Designing a minibinder against AlpA

The site on AlpA, a putative DNA-binding transcriptional regulator from Actinomycetes, poses a mixed chemical problem. Aromatic and aliphatic side chains lie beside charged groups and exposed backbone, so a binder must cover greasy surface while finding partners for the polar atoms it takes out of water. All structures and binding effects described here are predicted by computation, not measured.

The target sequence is: MEAQKPEWITQDEYAKVAEVSVSTIKRWAKKGYGPQPHRWGPRRVRYDKAEVLEYLRTGEKCAS

The starting binder, 88 residues long, is: MSVIEAFRIMEERLKREGRRLDSPELRRIMAELRAAAERSSSAAEYRRAAARIRREHRELMDRLALDDPRQYVAIRALIKGVADLVEQ

Predicted structure:
Amino acid sequence: MEAQKPEWITQDEYAKVAEVSVSTIKRWAKKGYGPQPHRWGPRRVRYDKAEVLEYLRTGEKCAS
Amino acid sequence: MSVIEAFRIMEERLKREGRRLDSPELRRIMAELRAAAERSSSAAEYRRAAARIRREHRELMDRLALDDPRQYVAIRALIKGVADLVEQ
């Protein structure tokens, strides 16, 4: 059991961990790849770091 | 465990998970990643070799990230898994 509470990362941080551009992250989201973004407001998009790392490990969507 | 043994374990693990890396367009990069595993004697050496190989195939890696992210992620998972197994 790793972390119990979410560590929230930005879209830029997700792109850095995945080693792709932010444009690629957005394209993945449109196609249904990768974890779902969490919107905290109109210009506030965050990702659960554990979901990102799990996607990068397995290639499967994390629906939790 | 040797780097090449770790590489074979990771290939088999990905295959069992249905994450095949055997398409024709991947043959060269996979052959290079395997050859690097045969030459490398440490996880650090393998990470450096794999990074160089990914840069040499940057157009392919960029295209996979956009058009076939499952294969992009699988290649990254292979490299990380090889290094992790060697270090355990």
């Amino acid at each position: 059991m790793e972390a119990q509470k979410p560590e929230w990362i930005t879209q830029d941080e997700y792109a850095k961990v995945a080693e792709v551009s932010v444009s690629t992250i957005k394209r993945w989201a449109k196609k249904g790849y990768g974890p779902q973004p969490h919107r905290w407001g109109p210009r506030r998009v965050r990702y659960d770091k554990a979901e990102v790392l799990e996607y990068l490990r397995t290639g499967e969507k994390c629906a939790s | 465990m040797s780097v090449i043994e770790a590489f074979r374990i990771m290939e088999e693990r990905l295959k069992r998970e249905g994450r095949r890396l055997d398409s024709p367009e991947l043959r060269r990069i996979m052959a290079e990643l395997r050859a690097a595993a045969e030459r490398s004697s440490s996880a650090a050496e393998y990470r450096r070799a794999a990074a160089r190989i990914r840069r040499e195939h940057r157009e392919l890696m960029d295209r996979l990230a956009l058009d076939d992210p499952r294969q992009y992620v699988a290649i990254r998972a292979l490299i990380k898994g090889v290094a992790d197994l060697v270090e355990q």

Every change is made in the binder. Each design is built on and compared with the reference, meaning the best design so far, which at first is the starting binder.

Is changing alanine 65 to valine and alanine 77 to proline likely to harm binding? Ala65, in helix 3, hydrogen-bonds through its backbone to the target's Trp28, and Ala77, in helix 4, grazes the target's Leu56 and Arg57. Yes, the pair is predicted to be harmful. No reliable bound arrangement emerges. Proline lacks a backbone amide hydrogen and may disrupt helix 4, though the valine could also contribute.

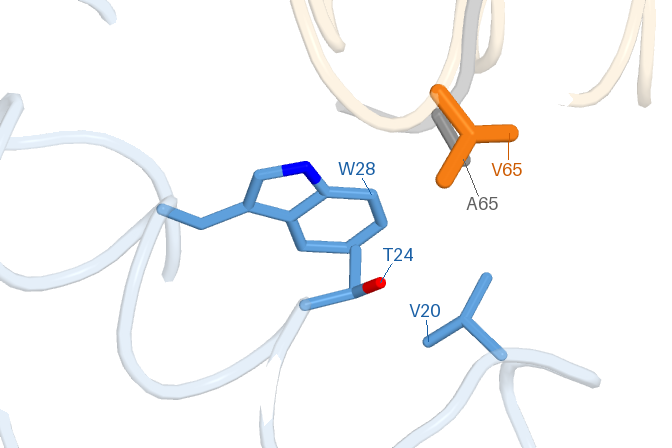
Alanine 65 to valine is shown with the old side chain gray, the new one orange, and the target's Val20, Thr24 and Trp28 blue. Each close-up shows one of several predicted models, with close polar atoms joined by dashes; only those that persist from model to model count as bonds in the text.

Would a design changing alanine 65 to aspartate and aspartate 67 to arginine improve on the reference? Ala65 has its backbone bond to the target's Trp28, while Asp67, also in helix 3, has no lasting contact. No, it is a predicted setback. The binder cannot be placed with confidence. A carboxylate near the target's aromatic ring may be costly, but neither change is tested alone.

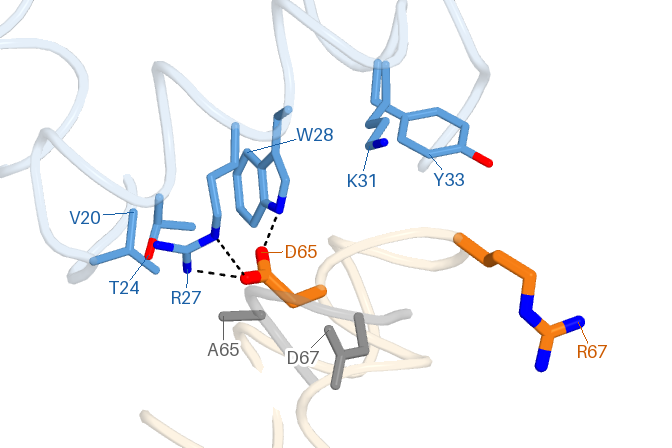
Alanine 65 to aspartate and aspartate 67 to arginine appear with the target's Thr24, Arg27, Trp28 and Lys31.

Does changing glutamate 25 to glycine and lysine 80 to histidine tighten or loosen the modelled complex? Neither Glu25 in helix 2 nor Lys80 in helix 4 touches the target consistently. It tightens the modelled complex greatly, and this design becomes the reference. Gly25 makes no lasting contact, His80 just brushes the target's Glu19, and the binder's Arg76 stops packing against that glutamate while keeping its salt bridge. These small shifts do not explain so large a gain.

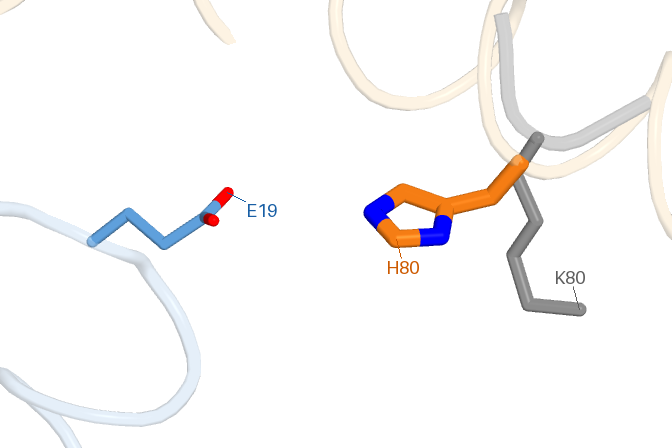
Lysine 80 to histidine is shown beside the target's Glu19.

Consider arginine 54 to histidine with alanine 65 to glutamine. Arg54, in helix 3, rests against the target's Glu19 and forms a salt bridge with it, and Ala65 bonds to the target's Trp28. Does the pair raise, lower or preserve binding? It lowers predicted binding sharply. No dependable complex forms in the model. Loss of the salt bridge is a plausible cause, although this design cannot separate the two changes.

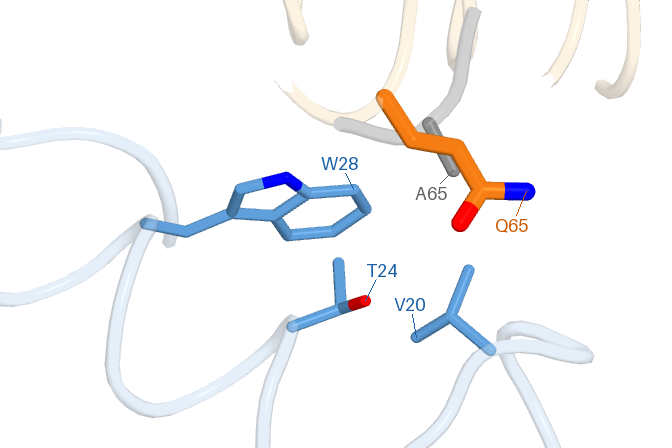
Alanine 65 to glutamine is shown with the target's Val20, Thr24 and Trp28.

Does arginine 54 to histidine alone, replacing that same partner of the target's Glu19, raise binding? It doesn't; predicted binding falls steeply. The binder again has no trustworthy placement, so this change is sufficient to do the damage. Histidine is shorter and mostly neutral, and probably cannot supply arginine's reach or charge.

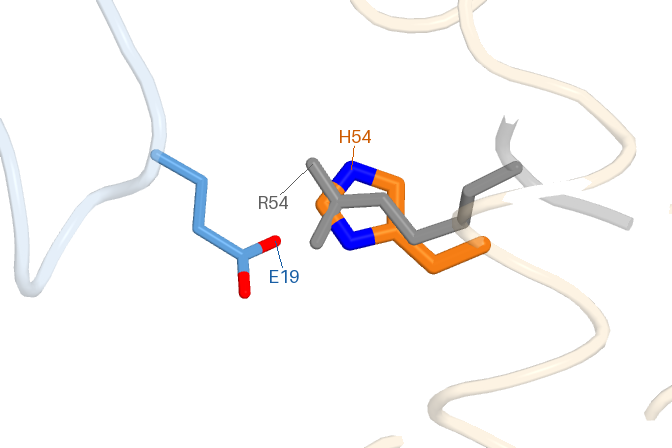
Arginine 54 to histidine appears next to the target's Glu19.

Is changing leucine 66 to glutamate and histidine 80 to asparagine likely to be harmful? Leu66, in helix 3, lies against the target's Arg27, and His80 lightly touches the target's Glu19. Yes, the predicted harm is large. Glu66 still meets Arg27 but forms no salt bridge, Asn80 loses touch with the target, and the binder's Arg76 gains a hydrogen bond to the backbone of the target's Ala18. Opposite charges placed side by side need not pair, and the loss may reflect the missing leucine, the missing histidine or both.

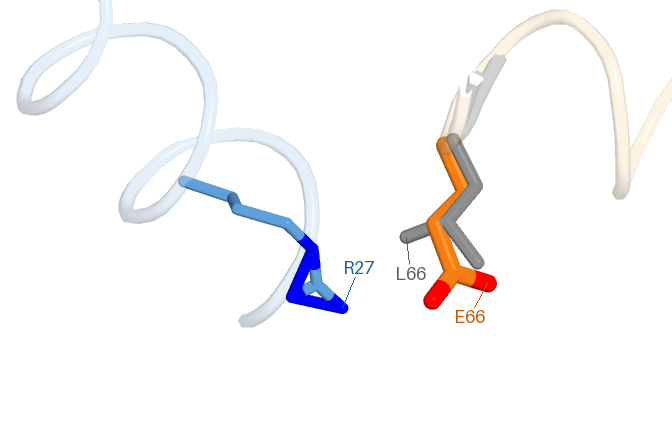
Leucine 66 to glutamate is shown with the target's Arg27.

Would changing alanine 65 to glutamine and arginine 70 to glycine give a better binder? Ala65 bonds to the target's Trp28, and Arg70, in helix 4, leans on the target's Tyr33. No, the computed result is a step back. Gln65 keeps the backbone bond and adds packing against the target's Val20, while Gly70 only skims the target's Tyr55. The binder's Arg19 and Val73 also gain contact with the target's Gly59. Glutamine can evidently fit, but lost packing on Tyr33 or glycine's flexibility in a helix may outweigh the additions.

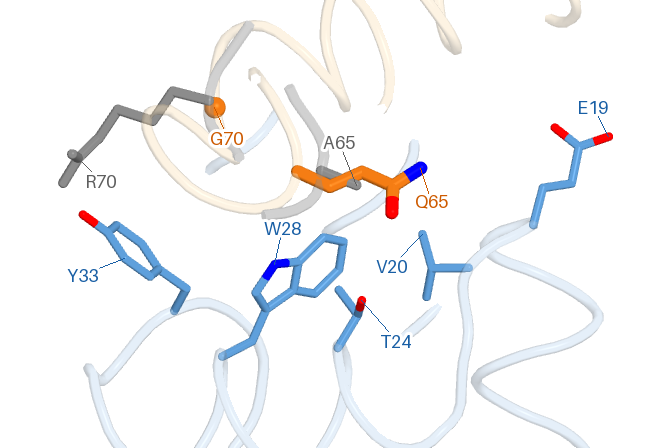
Alanine 65 to glutamine and arginine 70 to glycine appear with the target's Val20, Trp28 and Tyr33.

In the model, does leucine 66 to serine with proline 69 to glutamate tighten or loosen the complex? Leu66 contacts the target's Arg27, and Pro69, in helix 4, nestles against the target's Trp28 and Tyr33. It loosens the modelled complex severely. The new contacts cannot be read reliably, but both changes replace nonpolar surface with polar groups, which probably suits this patch poorly.

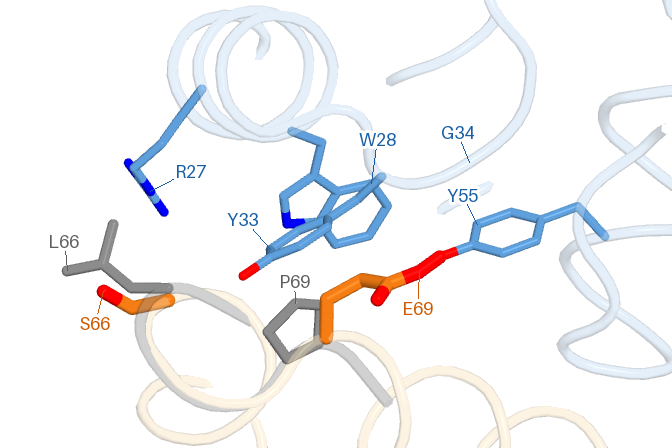
Leucine 66 to serine and proline 69 to glutamate are shown near the target's Arg27, Trp28 and Tyr33.

Consider arginine 76 to phenylalanine, in helix 4. On the target, Arg76 hydrogen-bonds to the Val17 backbone, touches Ala18 and forms a salt bridge with Glu19. Is binding raised, lowered or preserved? It is predicted to be lowered. Phe76 lies against the target's Ala18, Glu19 and Leu56 but makes neither polar interaction, and the wider packing apparently does not repay their loss.

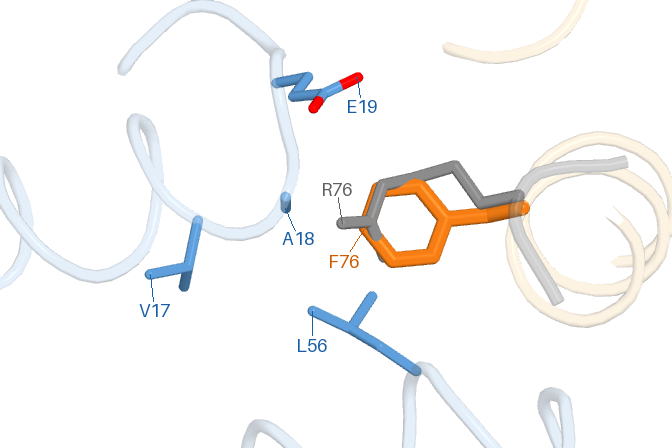
Arginine 76 to phenylalanine appears among the target's Val17, Ala18, Glu19 and Leu56.

Does valine 73 to tryptophan raise binding? Val73, in helix 4, sits against the target's Tyr55 and Leu56. It doesn't; predicted binding drops greatly. The model finds no convincing way to seat the binder, suggesting that the indole is too large for the space valine fills.

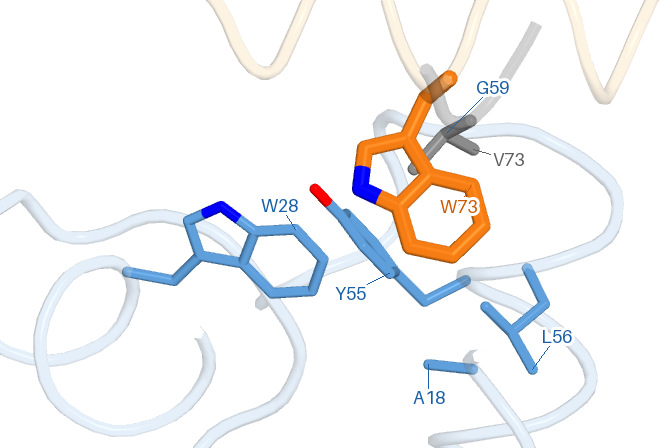
Valine 73 to tryptophan is shown with the target's Trp28, Tyr55 and Leu56.

Is leucine 66 to methionine with proline 69 to asparagine likely to hurt binding? Leu66 covers part of the target's Arg27, and Pro69 meets the target's Trp28 and Tyr33. Yes, it is expected to hurt badly. The bound geometry is uncertain. Methionine remains hydrophobic, so suspicion falls more on trading proline's rigid ring for a polar amide, though the pair leaves this unproven.

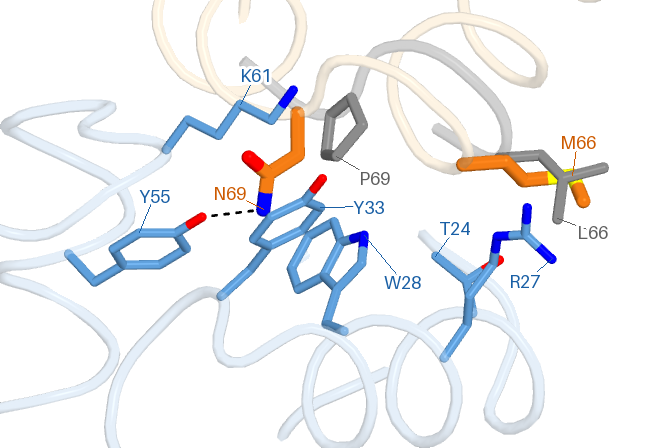
Leucine 66 to methionine and proline 69 to asparagine appear with the target's Thr24, Arg27, Trp28 and Tyr33.

Would changing proline 69 to phenylalanine and valine 73 to glutamate improve on the reference? Pro69 touches the target's Trp28 and Tyr33, and Val73 its Tyr55 and Leu56. No, it is a major predicted setback. No well-defined complex results. Phenylalanine may crowd the aromatic patch, and glutamate may bury a charge against nonpolar surface.

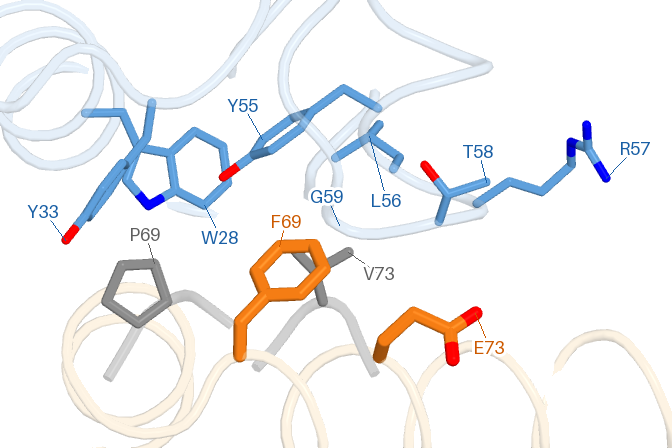
Proline 69 to phenylalanine and valine 73 to glutamate are shown with the target's Trp28, Tyr33, Tyr55 and Leu56.

Does leucine 60 to valine with aspartate 84 to glutamate tighten or loosen the modelled complex? Leu60 in helix 3 and Asp84 in helix 4 have no persistent contact with the target. It tightens the modelled complex, and both changes enter the reference. Neither new residue engages the target, so the contacts leave the gain unexplained. An effect on the binder's own helices is possible.

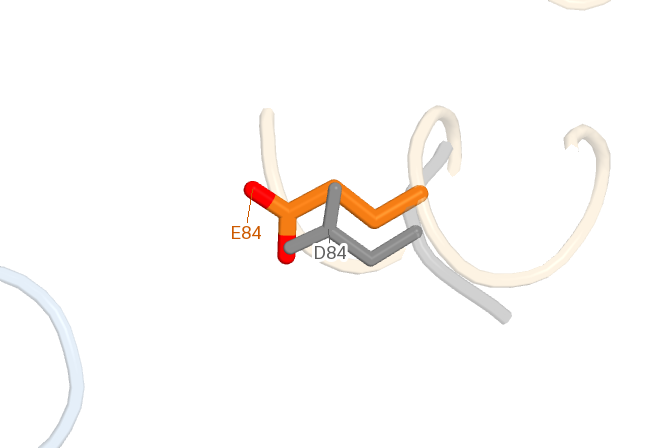
Aspartate 84 to glutamate is shown, with no target residue near enough to draw.

Consider arginine 76 to histidine. Arg76 still bonds to the target's Val17 backbone, touches its Ala18 and pairs with its Glu19. Does the change raise, lower or preserve binding? It raises predicted binding, and the design becomes the reference. His76 keeps the Val17 bond, hydrogen-bonds to Glu19 and packs against the target's Ala18, Glu19 and Leu56. Elsewhere in the binder, His80 gains a hydrogen bond to Glu19, Arg54 gains one to that residue's backbone, and Val73 reaches the target's Trp28. Histidine seems to offer the ring packing of phenylalanine without giving up hydrogen bonding.

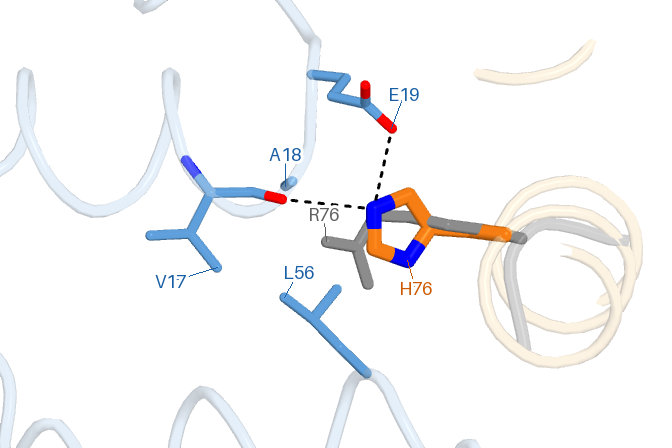
Arginine 76 to histidine appears among the target's Val17, Ala18, Glu19 and Leu56.

Does glutamate 38 to arginine raise binding? Glu38, in helix 2, has no regular partner on the target. It doesn't; predicted binding is about level, and the reference stands. Arg38 finds no partner either, which probably explains why reversing the charge matters so little.

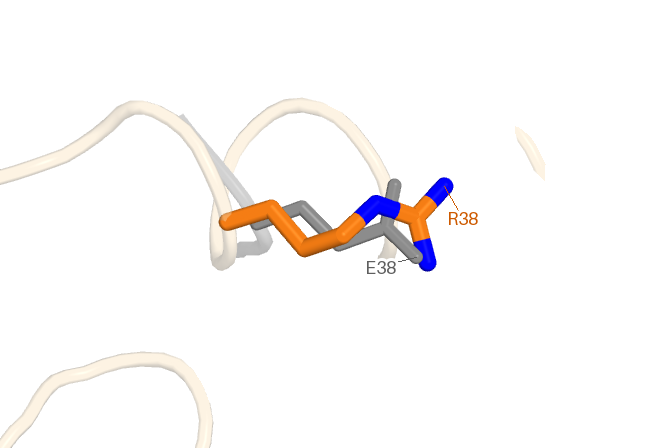
Glutamate 38 to arginine is shown, with no target residue within drawing range.

Is arginine 19 to proline likely to be harmful? The binder's Arg19, in a loop, hydrogen-bonds to the backbone of the target's Arg57 and Thr58 and rests on Thr58. Yes, it is predicted to be harmful and is not kept. Pro19 holds none of these contacts, presumably because it lacks arginine's length and hydrogen-bond donors.

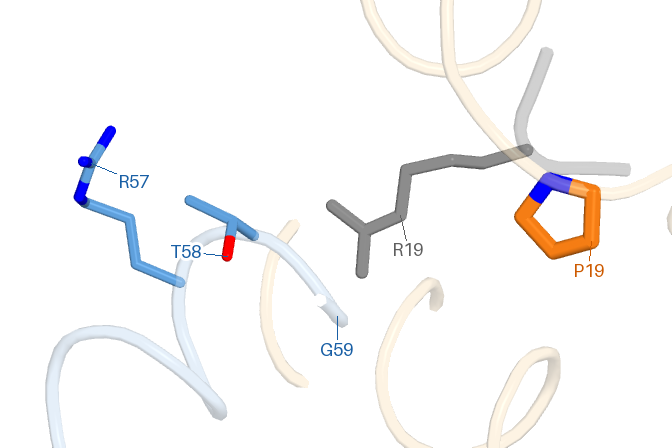
Arginine 19 to proline appears with the target's Arg57, Thr58 and Gly59.

The best design overall carries glutamate 25 to glycine, leucine 60 to valine, arginine 76 to histidine, lysine 80 to histidine and aspartate 84 to glutamate. It is predicted to bind far better than the start, with a confidently modelled interface.

Its sequence is: MSVIEAFRIMEERLKREGRRLDSPGLRRIMAELRAAAERSSSAAEYRRAAARIRREHREVMDRLALDDPRQYVAIHALIHGVAELVEQ

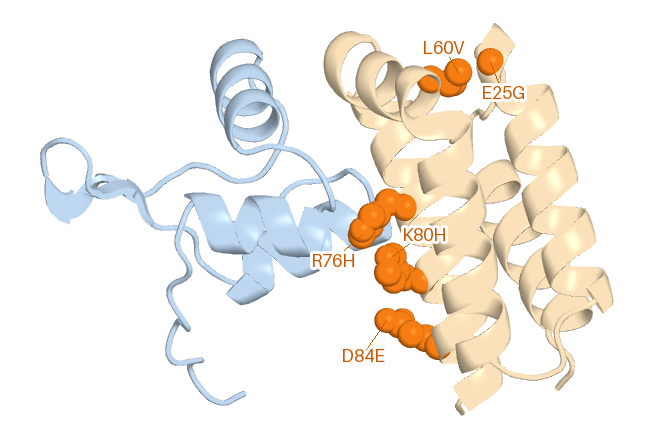
The whole final complex is shown with the target pale blue, the binder pale orange and the side chains that differ from the start as orange spheres.

The predictions favor a binder that surrounds the target's Glu19 with hydrogen-bonding partners: a long arginine at 54, a histidine at 76 that both packs and bonds, and a histidine at 80, whose benefit is never isolated. Against the target's Trp28, Tyr33, Tyr55 and Leu56, they favor compact nonpolar residues, Pro69 and Val73, with Leu66 nearby on the target's Thr24 and Arg27. They also favor keeping the binder's Arg19 to reach the target's backbone.

The binder's Ala65 and Arg70 support the aromatic patch, and its Tyr72, never varied, packs against the target's Val20 and Trp28 while bonding to the backbone of Ala18 and Glu19. The predictions disfavor histidine at 54, proline at 19, great bulk at 73 and a ring that cannot hydrogen-bond at 76. On the weaker evidence of paired changes, they also disfavor polar replacements at 66, 69 and 73, and new glycine or proline residues in helix 4.